# Substitutions in a minibinder against a dinitrogenase iron-molybdenum cofactor biosynthesis protein

The target was a dinitrogenase iron-molybdenum cofactor biosynthesis protein from Desulfonatronovibrio, possibly a single domain of it.

Target sequence: MAPFKNPENIRALVTVHDHNISPRFDHTLEVLIVEKSSDGRIVDRKNLLLSEPSAEEVCNIVQTESVRDVICGGLDEEFYQYLTWKKITVYDNIIGPVDSVLNAWQKNRLKQDKIFR

Starting binder: KKKKKKKKKKKKKKKKKREKKKAEFKKILKKLLKKIQKELDAFGFSELNDEAEEYFEGIFYRFSRKDGSGAEFKEYIEMFIEFMAELAKKSQ

All structures and outcomes here were computed predictions, not laboratory measurements.

## 1. R18K and E86D

The R18K/E86D variant showed essentially unchanged predicted binding. In the binder's first helix, Lys18 lost the salt bridge that arginine had made with target Asp76. In the third helix, Asp86 turned a marginal contact with target Arg117 into a salt bridge. Loss and gain may have cancelled, and the starting design remained the template.

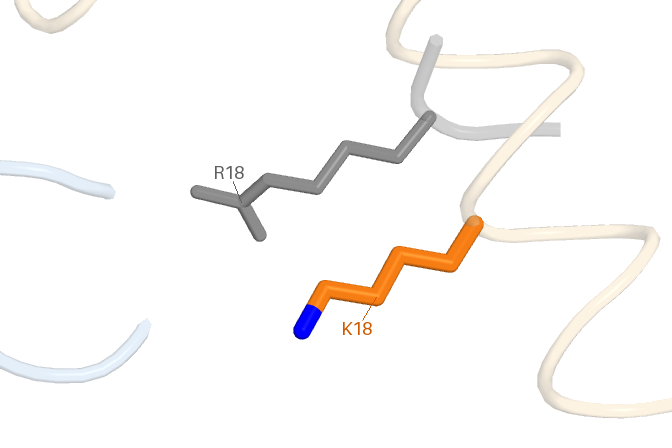
R18K, with the old binder laid onto the new pose, the old side chain gray and the new one orange; target residues, blue in other close-ups, are too distant to be drawn. In every panel, a dashed line is a polar contact in that particular model; only those that persist from model to model count as bonds in the text.

## 2. Y55M and G58A

Y55M with G58A left the binder's predicted hold far looser, with no dependable placement on the target. In the second helix, Tyr55 had rested against target Pro23 and Ile95, while Gly58 grazed Pro23, Arg24, Gly74 and Asn93. Methionine may have fitted less well than a flat ring, or alanine's methyl may have crowded a close approach.

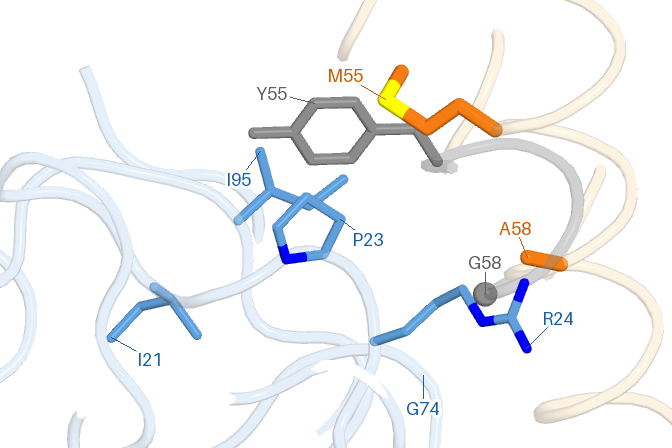
Y55M and G58A laid onto the earlier pose, near target Ile21, Pro23, Arg24, Gly74 and Ile95.

## 3. Y61L

According to the model, Y61L greatly lowered affinity. Tyr61, in the second helix, had hydrogen-bonded to target Arg24 and Asp26 and lain against Asp26, Gly74, Leu75 and Asp76. Leucine retained only the Gly74 contact, and binder Tyr76 shifted from target Lys114 to Ile95. This largely polar site apparently needed more reach and polarity than leucine offered.

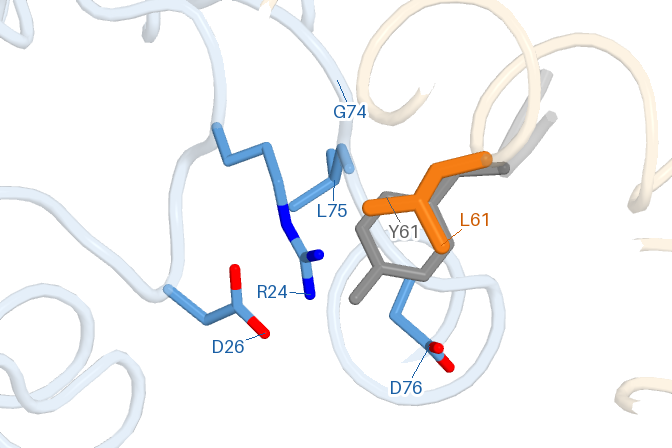
Y61L beside target Arg24, Asp26, Gly74, Leu75 and Asp76.

## 4. Y61F and R65N

The Y61F/R65N variant showed much poorer predicted binding and could not be docked reliably. Phenylalanine kept the ring at position 61 but lacked the hydroxyl. Arg65, in the loop after the second helix, had lain against target Glu77 and Tyr80 and formed a salt bridge with Asp92, which the short, neutral asparagine could not make. Either loss might have been responsible.

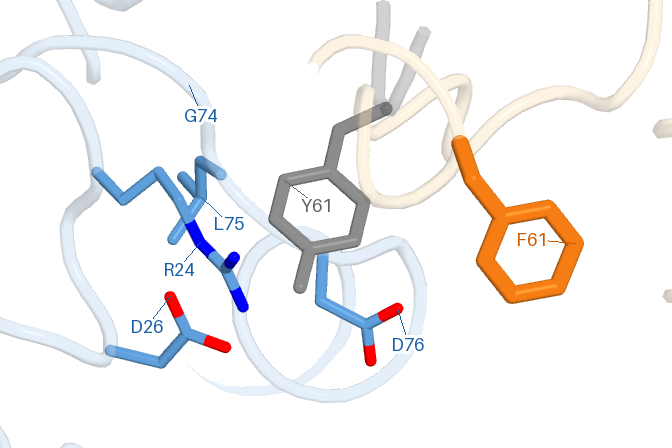
Y61F laid onto the earlier pose, near target Arg24, Asp26, Gly74, Leu75 and Asp76.

## 5. R62Q and E86K

R62Q with E86K loosened the modelled hold considerably, leaving the binding mode uncertain. Arg62, in the second helix, had contacted target Asn93 and formed a salt bridge with Asp113. Glutamine removed that charge, while Lys86 put a positive charge where glutamate had brushed target Arg117. Both changes plausibly worsened the electrostatic match.

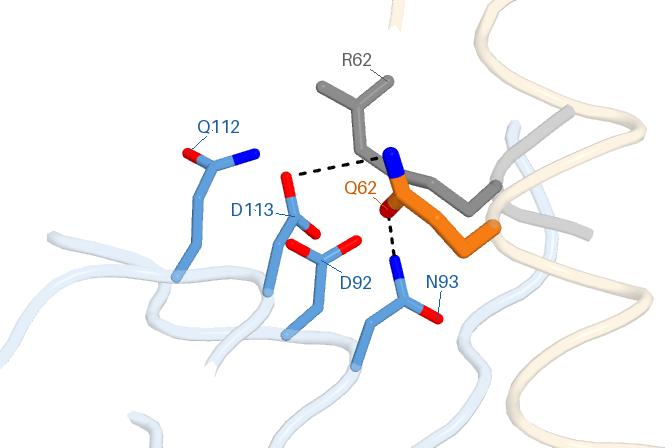
R62Q near target Asp92, Asn93, Gln112 and Asp113.

## 6. R18K and Y76W

In the prediction, R18K with Y76W sharply reduced affinity, and no convincing complex emerged. Binder Tyr76, in the third helix, had hydrogen-bonded to the backbone of target Asn93 and nestled against Asn93, Asp113, Lys114 and Ile115. Because R18K had been tolerated in the first variant, tryptophan's bulk was the likelier problem, though it was not tested alone.

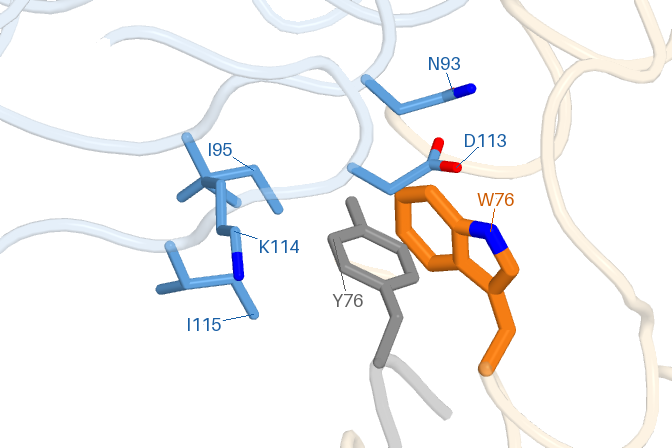
Y76W laid onto the earlier pose, near target Asn93, Ile95, Asp113, Lys114 and Ile115.

## 7. R18K and R65K

The R18K/R65K variant showed far weaker predicted binding, without a trustworthy pose. Both substitutions preserved charge, but replaced arginines that had paired with target Asp76 and Asp92, respectively. Position 65 may have needed arginine's longer reach and flat guanidinium group, although a contribution from R18K could not be excluded.

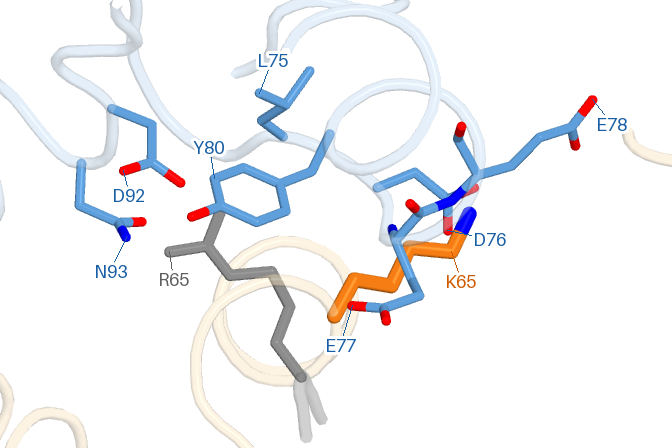
R65K laid onto the earlier pose, with target residues including Glu77, Tyr80 and Asp92.

## 8. Y76F

Y76F tightened the predicted hold, and this variant became the template. The ring gave up its hydrogen bond to target Asn93 and its contact with Lys114, stayed against Asn93, Asp113 and Ile115, and gained Ile95. With tryptophan's result in mind, the site seemed to suit a compact, nonpolar ring able to reach both isoleucines.

Elsewhere, binder Ile59 met target Ile95, Arg65 touched target Asp76, and Lys66 gained a backbone hydrogen bond with target Glu77. Binder Tyr61 lost its hydrogen bond to Asp26 and its contacts with Gly74 and Leu75.

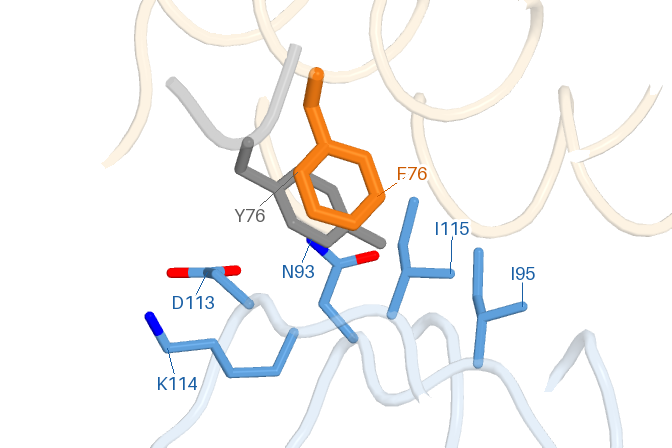
Y76F among target Asn93, Ile95, Asp113, Lys114 and Ile115.

## 9. K2F and E72K

The model indicated that K2F with E72K greatly lowered affinity relative to the new template, and the binder's position became uncertain. Neither Lys2, at the start of the first helix, nor Glu72, in the third, had made a persistent target contact, so the contacts did not explain the result.

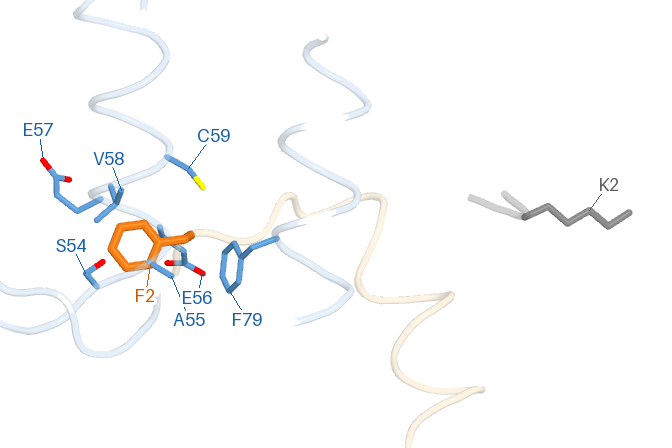
K2F laid onto the earlier pose, near target Ser54 through Cys59 and Phe79.

## 10. K14H and R65F

The K14H/R65F variant showed much poorer predicted binding, with no credible docking. Binder Lys14, in the first helix, had made no lasting target contact. Arg65, however, had hydrogen-bonded to the backbone of target Leu75, lain against Asp76, Glu77 and Tyr80, and paired with Asp92. Phenylalanine could make neither polar interaction and probably suited these acidic surroundings poorly.

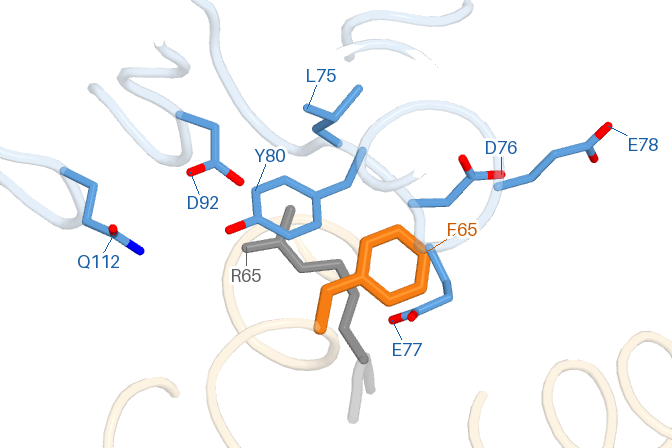
R65F laid onto the earlier pose, with target residues including Leu75, Asp76, Glu77, Tyr80 and Asp92.

## 11. K2F and K3F

K2F with K3F left the predicted hold looser. Where the lysines had not engaged the target, Phe2 now touched target Tyr82, and Phe3 touched Glu56, Cys59, Phe79 and Tyr82. Binder Tyr61 also regained its hydrogen bond to Asp26, but the contacts that Ile59, Arg65 and Lys66 had acquired with Y76F disappeared. Extra hydrophobic contact outside the main site brought no net benefit.

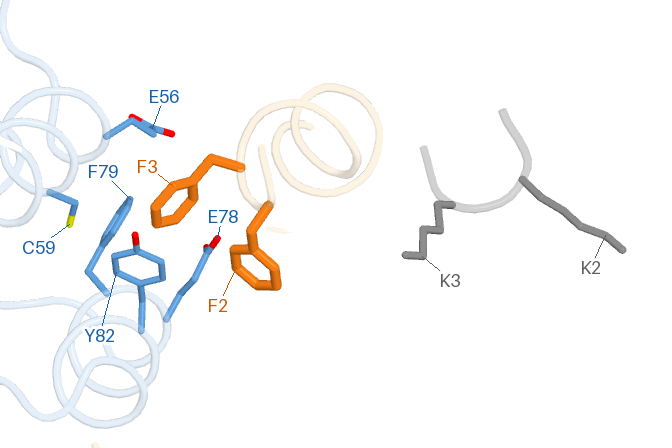
K3F and K2F, with the old binder laid onto the new pose, near target Glu56, Cys59, Glu78, Phe79 and Tyr82.

## 12. S69A

By the model's estimate, S69A lowered affinity. Neither side chain at this binder loop position engaged the target. Nearby, Arg65 lost its contact with target Asp76 and Lys66 its bond with Glu77, although binder Asp67 escaped a like-charge approach to Glu77. Tyr61 and Arg62 gained contacts. These mixed changes gave no clear explanation, but serine may have helped shape the loop.

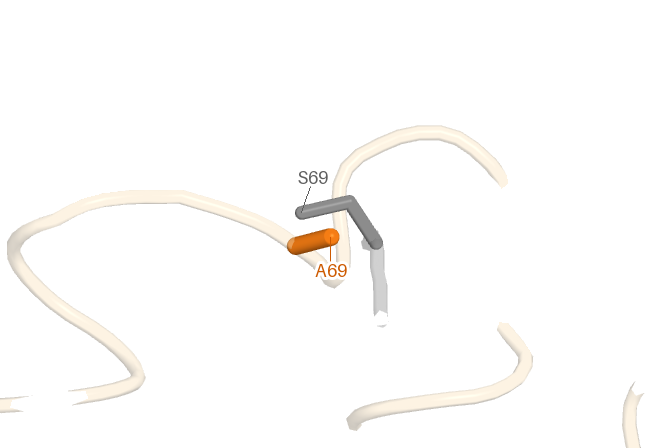
S69A, with no target residue close enough to be drawn.

## 13. R65A and F80I

The R65A/F80I variant showed far poorer predicted binding and no reliable pose. Alanine removed nearly all of the Arg65 side chain, including the charge that paired with target Asp92. In the third helix, isoleucine replaced a ring that had covered target Ile95 and Ile115. A polar anchor and a hydrophobic contact were altered together, so their effects could not be separated.

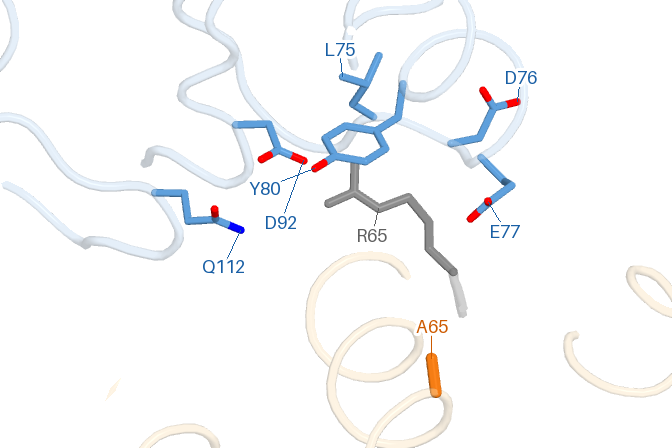
R65A laid onto the earlier pose, with target residues including Leu75, Asp76, Glu77, Tyr80 and Asp92.

## 14. Y61F

Y61F alone left the modelled hold far looser, and the complex was no longer well defined. In the template, Tyr61 had hydrogen-bonded to target Arg24 and lain against Arg24 and Asp76. Only the hydroxyl was removed, which suggested that its hydrogen bonding was critical, consistent with the leucine result. The same substitution had helped at binder position 76, where the ring reached hydrophobic partners.

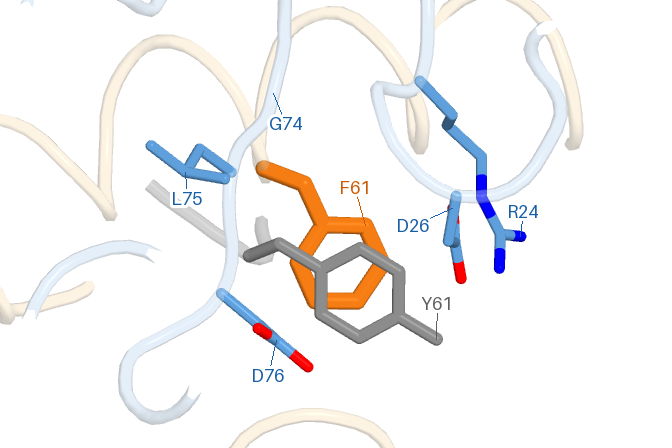
Y61F laid onto the earlier pose, beside target Arg24, Asp26, Gly74, Leu75 and Asp76.

## 15. E57K and R62E

According to the model, E57K with R62E sharply reduced affinity, leaving no convincing placement. Both reversed charges in the second helix. Glu57 had lightly touched target Arg24, while Arg62 had contacted Asn93 and paired with Asp113. Each new side chain would have faced a like charge, so repulsion at either site was plausible.

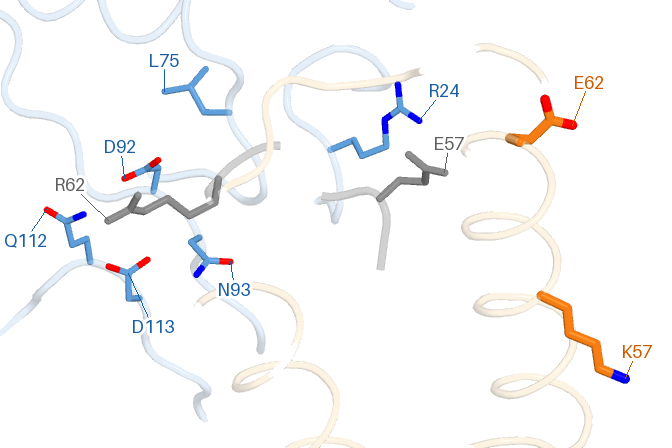
R62E and E57K laid onto the earlier pose, with target residues including Arg24, Asp92, Asn93 and Asp113.

## 16. K14E and L87K

The K14E/L87K variant showed much weaker predicted binding. Position 14 stayed out of contact, and Lys87, in the third helix, merely grazed target Asn20, where leucine had made no lasting contact. Binder Arg65 gained a salt bridge with target Glu77 as Lys66 lost its bond there, among other small shifts. These did not account for so large a drop; Leu87 may have supported the binder's own fold.

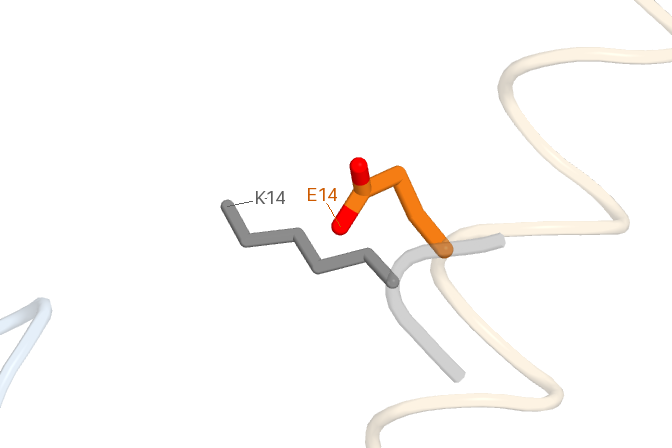
K14E, with the old binder laid onto the new pose and no target residue close enough to be drawn.

## 17. R65K and F83W

R65K with F83W greatly loosened the predicted hold, and the model found no dependable pose. Lysine again replaced the arginine that reached target Leu75 and Asp92, while tryptophan enlarged a third-helix ring that had lain against Ile115 and Arg117. The result agreed with a need for arginine at position 65, but crowding at 83 was also possible.

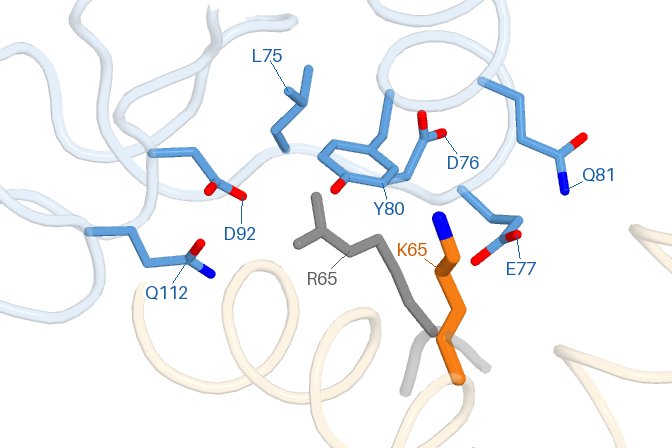
R65K laid onto the earlier pose, with target residues including Leu75, Asp76, Glu77, Tyr80 and Asp92.

## 18. M79G and E86D

In the model, M79G with E86D raised affinity, and both substitutions were kept. Locally, little changed in the third helix: Gly79 only grazed target Ile115, as methionine had, and Asp86 preserved the salt bridge that glutamate made with Arg117 in the template.

Farther away, binder Arg18 gained a salt bridge with target Glu77, and Tyr61 recovered its Asp26 hydrogen bond and Gly74 contact. The contacts that Ile59, Arg65 and Lys66 had acquired with Y76F were lost. A slight reseating of the binder may have explained the gain, but neither substitution could be credited alone.

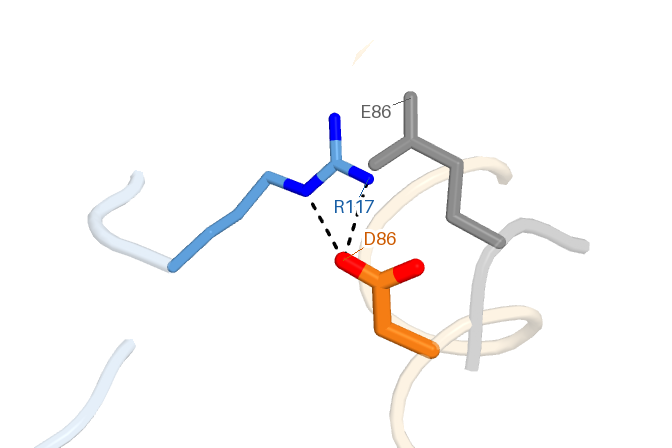
E86D beside target Arg117.

## The final design and what the target favored

The best design carried Y76F, M79G and E86D. It had a confidently modelled interface and was predicted to bind far better than the starting design.

Final binder: KKKKKKKKKKKKKKKKKREKKKAEFKKILKKLLKKIQKELDAFGFSELNDEAEEYFEGIFYRFSRKDGSGAEFKEFIEGFIEFMADLAKKSQ

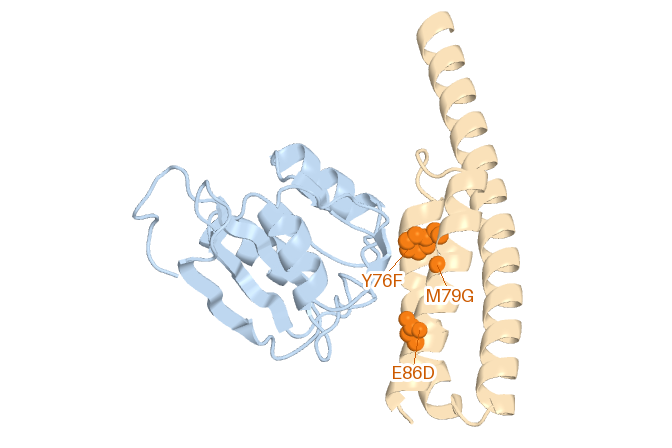
The final complex, with the target pale blue, the binder pale orange and side chains that differ from the start as orange spheres.

The predictions favored tyrosine at binder position 61, hydrogen-bonding to target Arg24 and Asp26. They also favored arginines at 62 and 65, paired with target Asp113 and Asp92, though neither was ever substituted alone. Binder Glu54 and Glu57 added contacts with target His27 and Arg24, and Arg18 made an apparently less essential bridge to Glu77.

Over target Ile95 and Ile115, the predictions favored a compact aromatic cluster of binder Phe76, Phe80 and Phe83, with Tyr55 extending it to Pro23. At its edge, the acidic binder residues Glu82 and Asp86 complemented target Arg117, and position 79 needed no side chain.

The changes to avoid were removing the Tyr61 hydroxyl and, on the evidence of paired substitutions, replacing Arg62 or Arg65, putting like charges face to face, or enlarging the rings at 76 and 83 to tryptophan. Aromatic residues at the binder's N-terminus did not help, and even positions without target contacts, such as Ser69, could not be assumed free to change.